Designing a minibinder against ribonuclease H from Methylophaga aminisulfidivorans

This site on ribonuclease H, an enzyme that cleaves the RNA of RNA-DNA hybrids, mixes exposed tryptophans, a tyrosine and a methionine with lysines and polar groups. A binder has to cover the greasy surfaces without stranding the charges and hydrogen-bonding groups among them.

The target sequence: MKLRTHRHMTKEIIIHTDGACSGNGTDNAQGGWAAILTNDTKQLCISGGVPDTTNQRMELQAAIEGLKAVKNIDTPITLFTDSMYLINGCSKWLEKWKANDWKLSKGKPVKNVDLWQELDTIQSKLTVTYVWVKGHNGDPMNERADRLATKAIGQPNKRQVHTK

The starting design, a helical minibinder of 86 residues: DKKELFAFISGLHWMLQELDIKDDGIIEKLFFKYQEVIGDKKEYKKLKKAVKKIAKGFLDEKDYKKLKKVSKKELKENGLEKLYNQ

A model of the two together, with the target as the first chain:
């Protein structure tokens, strides 16, 4: 059977994510997330607003939404983020948290456990490589994701799709 | 060594997470500052000193000693060296 070996099945998907939060650390902080998915033929830009949230939750949300938008689960994914929280969680902490029933050393649930569990469930079905990028490094796609996330602050809590 | 400071910040990040200590965004700022000063020996040295002072502000003496062990583990297990060259 050779029908599954056509050229689009060998290409990677690049995802750039970013989260933003106005008033981070306060009770009414407003957040925004963005993900830009790119392959050799197409680009998909998505974003959304989230009330009463944090920077860390928006970085997680951006990764979750970016990965959920991937339709072909066999295609390798490279996800770029400037969030060391996301990088450390995905590369190392998830393994430790799962081995410890998602508890901190004092027995409390892992912070943002709801989003970490969702991310882990999604990524376990995919082949994802997480790559840390320097903030403000001049990469146009990282900067565009940042602008989309920032503009999403105060917008409805639903996915928005952008044409360009 | 540039890898050692990064591993120390990563180890501090893990310990604050595990101890449920709020850092008010300081850890993310340390990573951003690390990105800015890599390649500048003078600024790197200043950051290294500041990071140690910040860690002592968050951690008692016992936990600060533990950070040293955690940092060595982070240096060995941190795959970020592969990712950092992006």
């Amino acid at each position: 059977m050779k029908l599954r070996t056509h050229r689009h099945m060998t290409k990677e998907i690049i995802i750039h994510t970013d989260g933003a939060c106005s008033g981070n650390g306060t009770d009414n902080a407003q957040g925004g997330w963005a993900a830009i998915l790119t392959n050799d033929t197409k680009q998909l830009c998505i974003s959304g607003g989230v009330p009463d949230t944090t920077n860390q939750r928006m970085e997680l949300q951006a990764a979750i939404e970016g990965l959920k938008a991937v339709k072909n689960i066999d295609t390798p994914i490279t996800l770029f983020t400037d969030s060391m929280y996301l990088i450390n969680g995905c590369s190392k902490w998830l393994e430790k948290w799962k081995a410890n029933d998602w508890k901190l050393s004092k027995g409390k649930p892992v912070k943002n456990v709801d989003l970490w569990q969702e991310l882990d469930t999604i990524q376990s079905k995919l082949t994802v490589t997480y790559v840390w990028v320097k903030g403000h490094n001049g990469d146009p796609m990282n900067e565009r994701a940042d602008r989309l996330a920032t503009k999403a602050i105060g917008q409805p809590n639903k996915r928005q799709v952008h044409t360009k | 060594d540039k890898k050692e400071l990064f591993a120390f910040i990563s180890g501090l990040h893990w310990m604050l997470q595990e101890l449920d200590i709020k850092d008010d965004g300081i850890i993310e700022k340390l990573f951003f500052k690390y990105q800015e000063v890599i390649g500048d020996k003078k600024e790197y040295k200043k950051l290294k000193k500041a990071v140690k002072k910040i860690a002592k502000g968050f951690l008692d003496e016992k936990d600060y000693k533990k950070l040293k062990k955690v940092s060595k583990k982070e240096l060995k297990e941190n795959g970020l060296e592969k990712l950092y060259n992006q």

All structures and outcomes here are computed, and none has been confirmed by experiment. Each round makes substitutions in the template, the best design so far. Residues belong to the binder unless marked as the target's.

In round 1, the Q17->L/E18->I/E28->L form is predicted to perform far worse than the template. Before, E18 in helix 1 hydrogen-bonds with target S105, Q17 grazes target Y85 and W97, and E28 in helix 2 grazes target S83, M84 and Y85. The variant has no reliable placement on the target. Hydrocarbon may suit these polar surroundings poorly, but the substitutions cannot be judged separately.

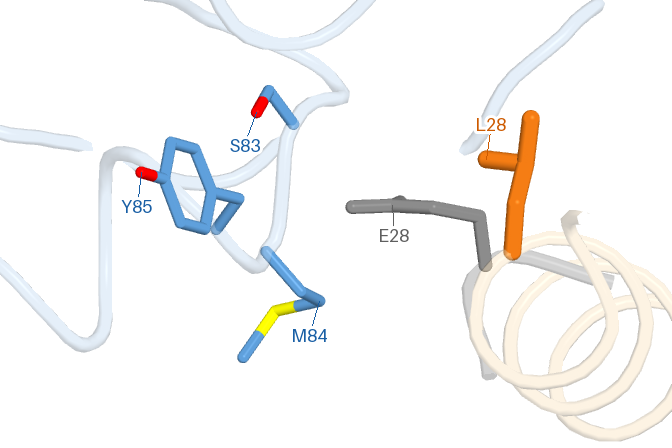
E28->L overlaid on the template's pose beside target S83, M84 and Y85, with the old side chain gray, the new one orange and target residues blue. These views use one predicted model apiece and draw its polar contacts as dashes; the description keeps to bonds found in a majority of the models.

In round 2, H13->Y/Q35->H shifts predicted binding very favorably, and the variant becomes the template. In helix 1, Y13 gives up the histidine's hydrogen bond to target N88 but adds target M84 to its packing against Y85 and W93. In helix 2, H35 lies against target W132 and K134 as glutamine did, and F32 now also reaches that lysine. Broader ring packing could explain the gain, though neither substitution is tested alone.

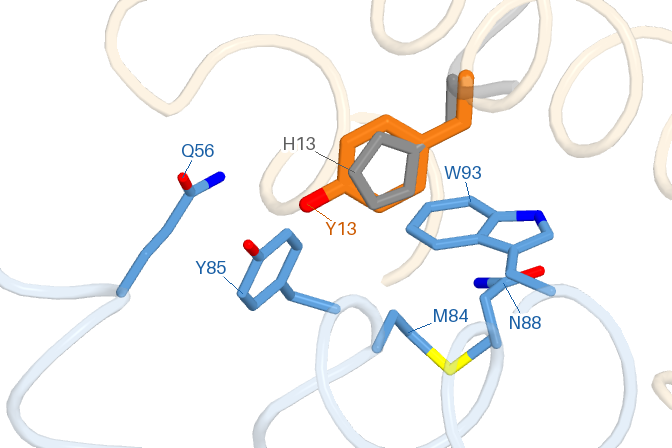
H13->Y with target M84, Y85, N88 and W93.

Bearing E28->P/E36->D/E74->A in round 3, the binder is predicted to bind much less strongly, with no dependable pose. In the template, E28 hydrogen-bonds to the backbone of target M84 and Y85, E36 forms a salt bridge with target K134, and E74 in helix 4 pairs with target K92 and K96. Proline and alanine have no carboxylate, and aspartate has less reach, so all these interactions are plausibly at risk.

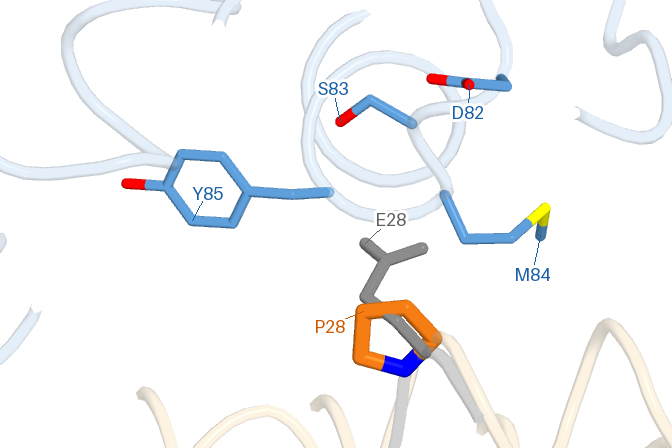
E28->P overlaid on the template's pose near target S83, M84 and Y85.

If the binder takes on Q17->E/E28->A/E77->H in round 4, its predicted engagement is badly impaired. No trustworthy complex emerges. Alanine cannot make the hydrogen bonds of E28, histidine removes the acid that pairs with target K92, and E17 puts a charge where glutamine rested on target W93. Any of these could contribute.

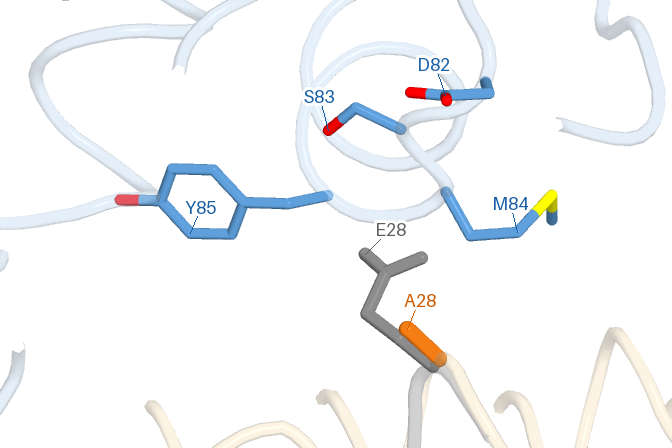
E28->A overlaid on the template's pose near target S83, M84 and Y85.

In round 5, modelled engagement by the E18->Q/E28->D variant wanes. Q18 keeps backbone hydrogen bonding to target S105 and gains a bond to target W97. The shorter D28 still bonds to the backbone of target M84 but loses Y85 and the packing that glutamate supplied, while H35 slips off target K134. The extra length of glutamate may matter here.

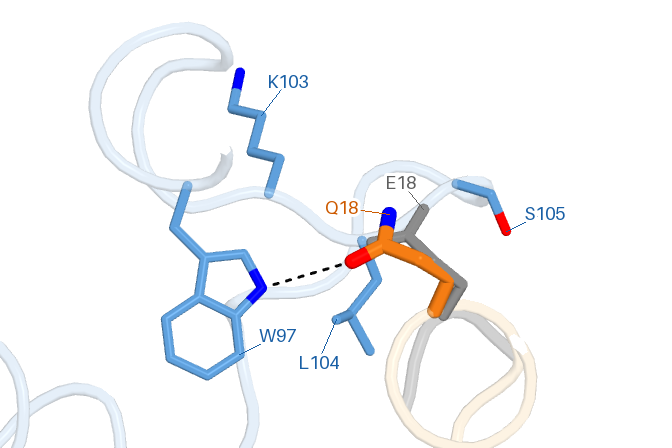
E18->Q with target W97, L104 and S105.

The D20->R/L83->M/Y84->K form of round 6 is predicted to perform far worse than the template, and its position is unresolved. The loop residue D20 had packed against target L104 and paired with target K108, a charge that arginine would be expected to repel. Lysine also removes the Y84 ring from target M84 and W132, whereas L83 had only brushed the target.

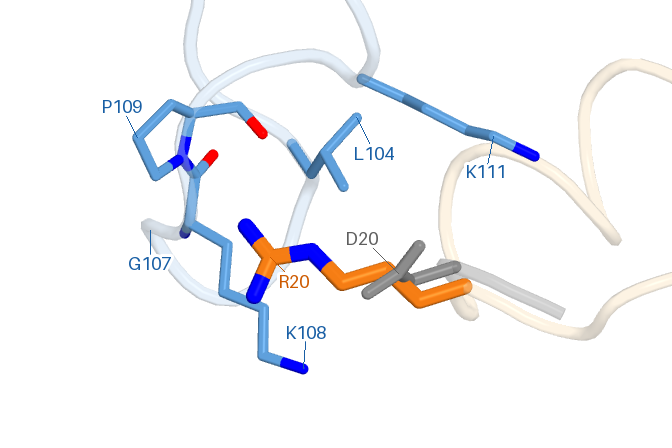
D20->R overlaid on the template's pose near target L104, K108 and K111.

Placed in the template in round 7, S10->N/Y13->H/F32->E shifts predicted binding favorably, and all three are carried forward. In helix 1, N10 hydrogen-bonds to target N88, which serine hardly reached. The restored H13 bonds to it too, while packing on target M84, Y85 and W93. E32 only skims target K134, where phenylalanine had packed. Satisfying the target's asparagine is a plausible source of the gain, and tyrosine is evidently not needed to reach its M84.

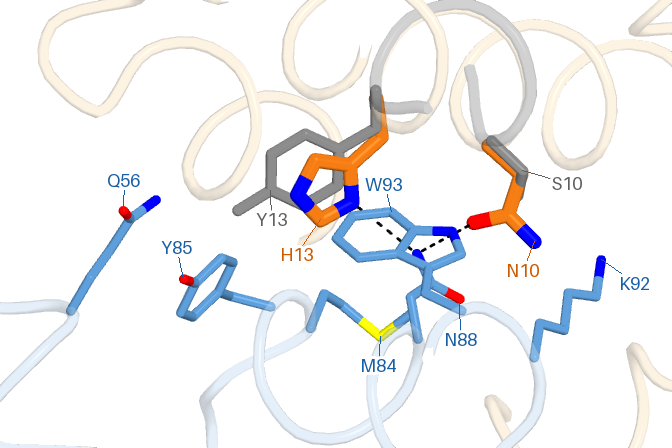
Y13->H and S10->N with target M84, Y85, N88 and W93.

With K22->H/F31->L in round 8, the binder is predicted to bind much less strongly. Loop position 22 has no lasting target contact either way, and L31 in helix 2 packs on target M84 as phenylalanine did. H35 loses its packing on target K134, but the contacts do little to explain so large a drop.

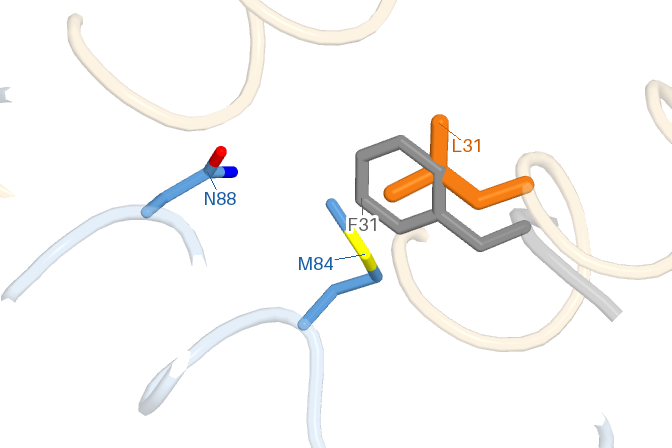
F31->L with target M84 and N88.

Should the binder take on W14->Q/E28->L/F31->H in round 9, its modelled engagement is severely impaired, leaving no credible pose. The broad indole of W14 in helix 1 had packed against target W93, K96 and W97, and F31 against target M84. Both become smaller and more polar while E28 loses its hydrogen-bonding group, so the cause may be shared.

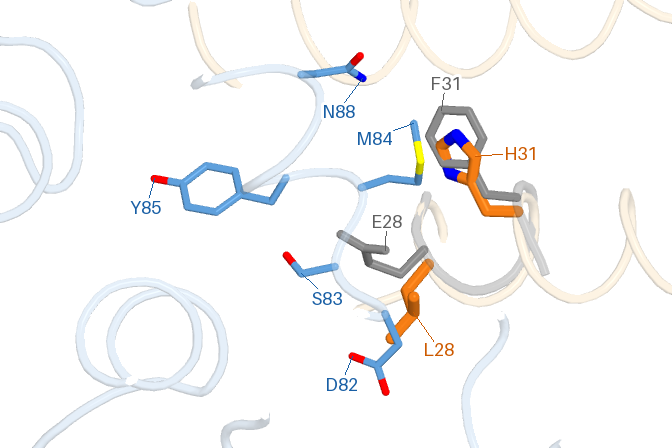
E28->L and F31->H overlaid on the template's pose near target M84, Y85 and N88.

In round 10, predicted engagement by the N10->S/H35->R variant falls sharply, and the binder has no settled position. N10 had bonded to target N88, and H35 had packed on target W132 and K134. Earlier templates dock with S10, so suspicion leans toward placing a positive arginine beside that lysine, although this is not isolated.

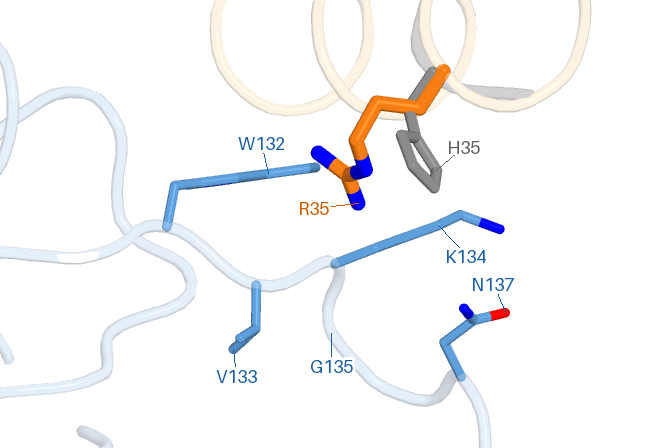
H35->R overlaid on the template's pose near target W132, K134 and G135.

Round 11 gives the E28->G/E74->S form, expected to perform far worse than the template. Again no convincing complex forms. Glycine removes the side chain that bonded to the backbone of target M84 and Y85 and may loosen helix 2, while serine cannot replace the salt bridge to target K92.

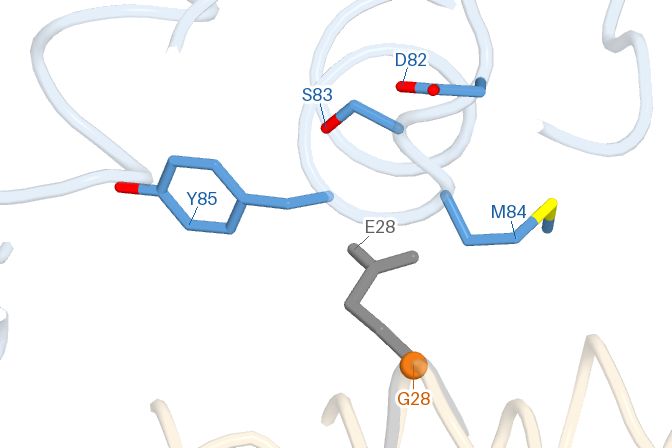
E28->G overlaid on the template's pose near target S83, M84 and Y85.

In round 12, H13->Q/W14->Y/E28->D shifts predicted binding very unfavorably. Q13 keeps the bond to target N88 but loses packing on it and on target M84. Y14 hydrogen-bonds to target K96 but no longer covers W97, and D28 leaves the target's M84 and Y85 for its N55. Q17 gains bonds to target Y85 and K111, yet new polar contacts apparently do not compensate for what is lost.

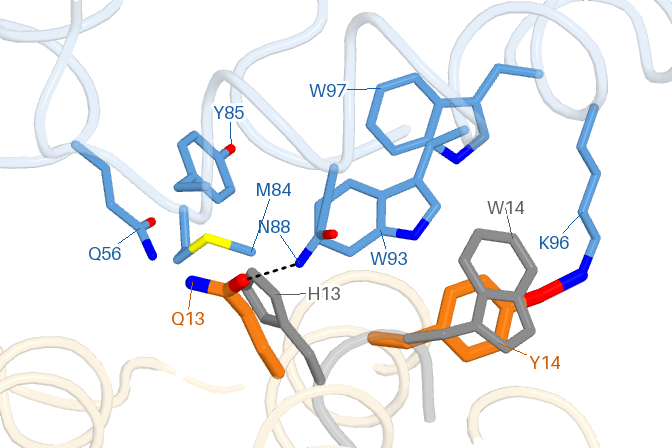
H13->Q and W14->Y with target M84, N88, W93, K96 and W97.

Carrying D20->V/E36->I in round 13, the binder is expected to bind much less strongly and cannot be placed reliably. D20 had paired with target K108, and E36 with target K134. Branched hydrocarbons offer neither lysine a countercharge, which probably accounts for the loss.

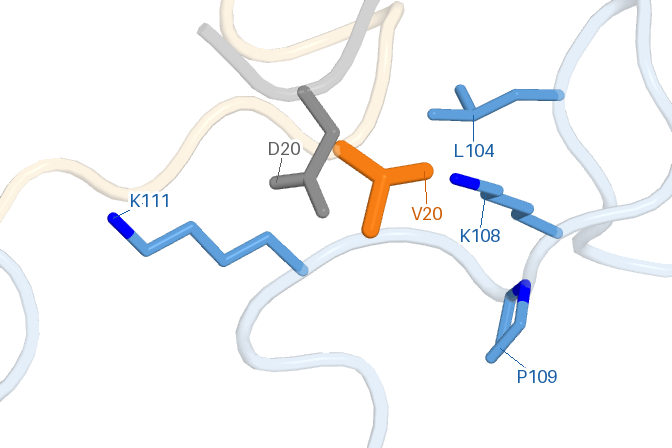
D20->V overlaid on the template's pose near target L104, K108 and K111.

If the binder takes on Q17->Y/E77->G in round 14, its engagement will likely be impaired. Where glutamine packed only on target W93, Y17 also reaches target Y85, W97, L104 and K111, bonding to the last one's backbone. G77, however, loses the salt bridge to target K92 and may weaken helix 4. That cost could mask a useful tyrosine, but the pair cannot tell us.

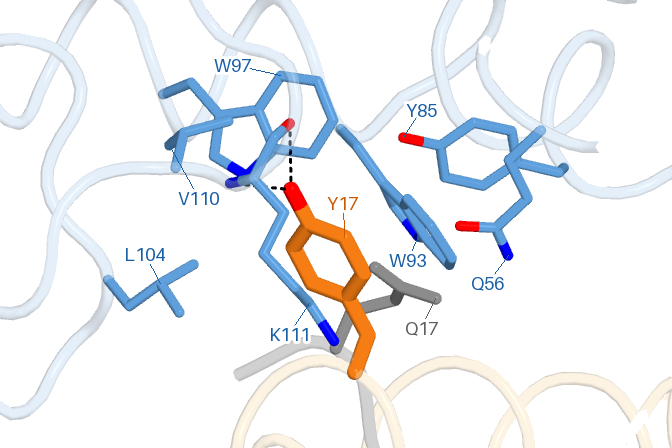
Q17->Y with target Y85, W93, W97, L104 and K111.

In round 15, predicted engagement by the L16->V/L83->A variant intensifies, and both substitutions are kept. Position 16 in helix 1 makes no persistent target contact as either residue. In helix 4, L83 had packed on target I87, whereas A83 makes a backbone-to-backbone hydrogen bond with target W132. The smaller side chain may let the main chain approach that strand, though V16 could contribute indirectly.

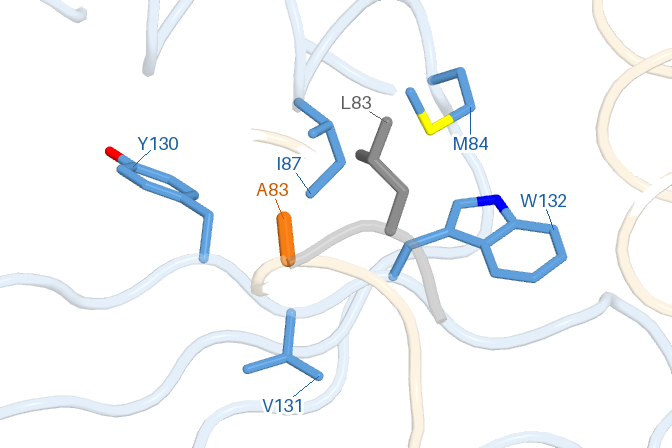
L83->A with target I87, V131 and W132.

This last template is the best design overall. It differs from the start by S10->N/L16->V/F32->E/Q35->H/L83->A, and is predicted to bind far better, with a confidently modelled interface.

Its sequence: DKKELFAFINGLHWMVQELDIKDDGIIEKLFEKYHEVIGDKKEYKKLKKAVKKIAKGFLDEKDYKKLKKVSKKELKENGLEKAYNQ

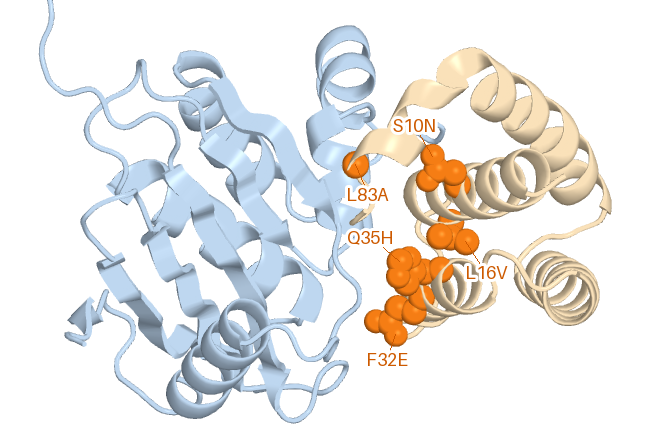
The final complex, with the target pale blue, the binder pale orange and side chains that differ from the start as orange spheres.

The predictions favor a ring-rich center: W14 against target W93, K96 and W97, H13 against target M84, Y85 and W93, F31 and Y84 on target M84, and H35 on target W132 and K134. They favor hydrogen-bonding partners for target N88 at positions 10 and 13, and a small residue at 83 whose backbone can meet target W132.

Around that center, they favor acids facing the target's lysines: D20 for K108 and K111, E36 for K134, and E74 and E77 for K92. Glutamate at 28 reaches the backbone of target M84 and Y85, and every variant replacing it fares worse. Since substitutions always come in groups, these preferences are inferences, but the predictions argue against shortening or neutralizing the acids, shrinking the aromatics at 14 and 31, and setting positive charges beside the target's lysines.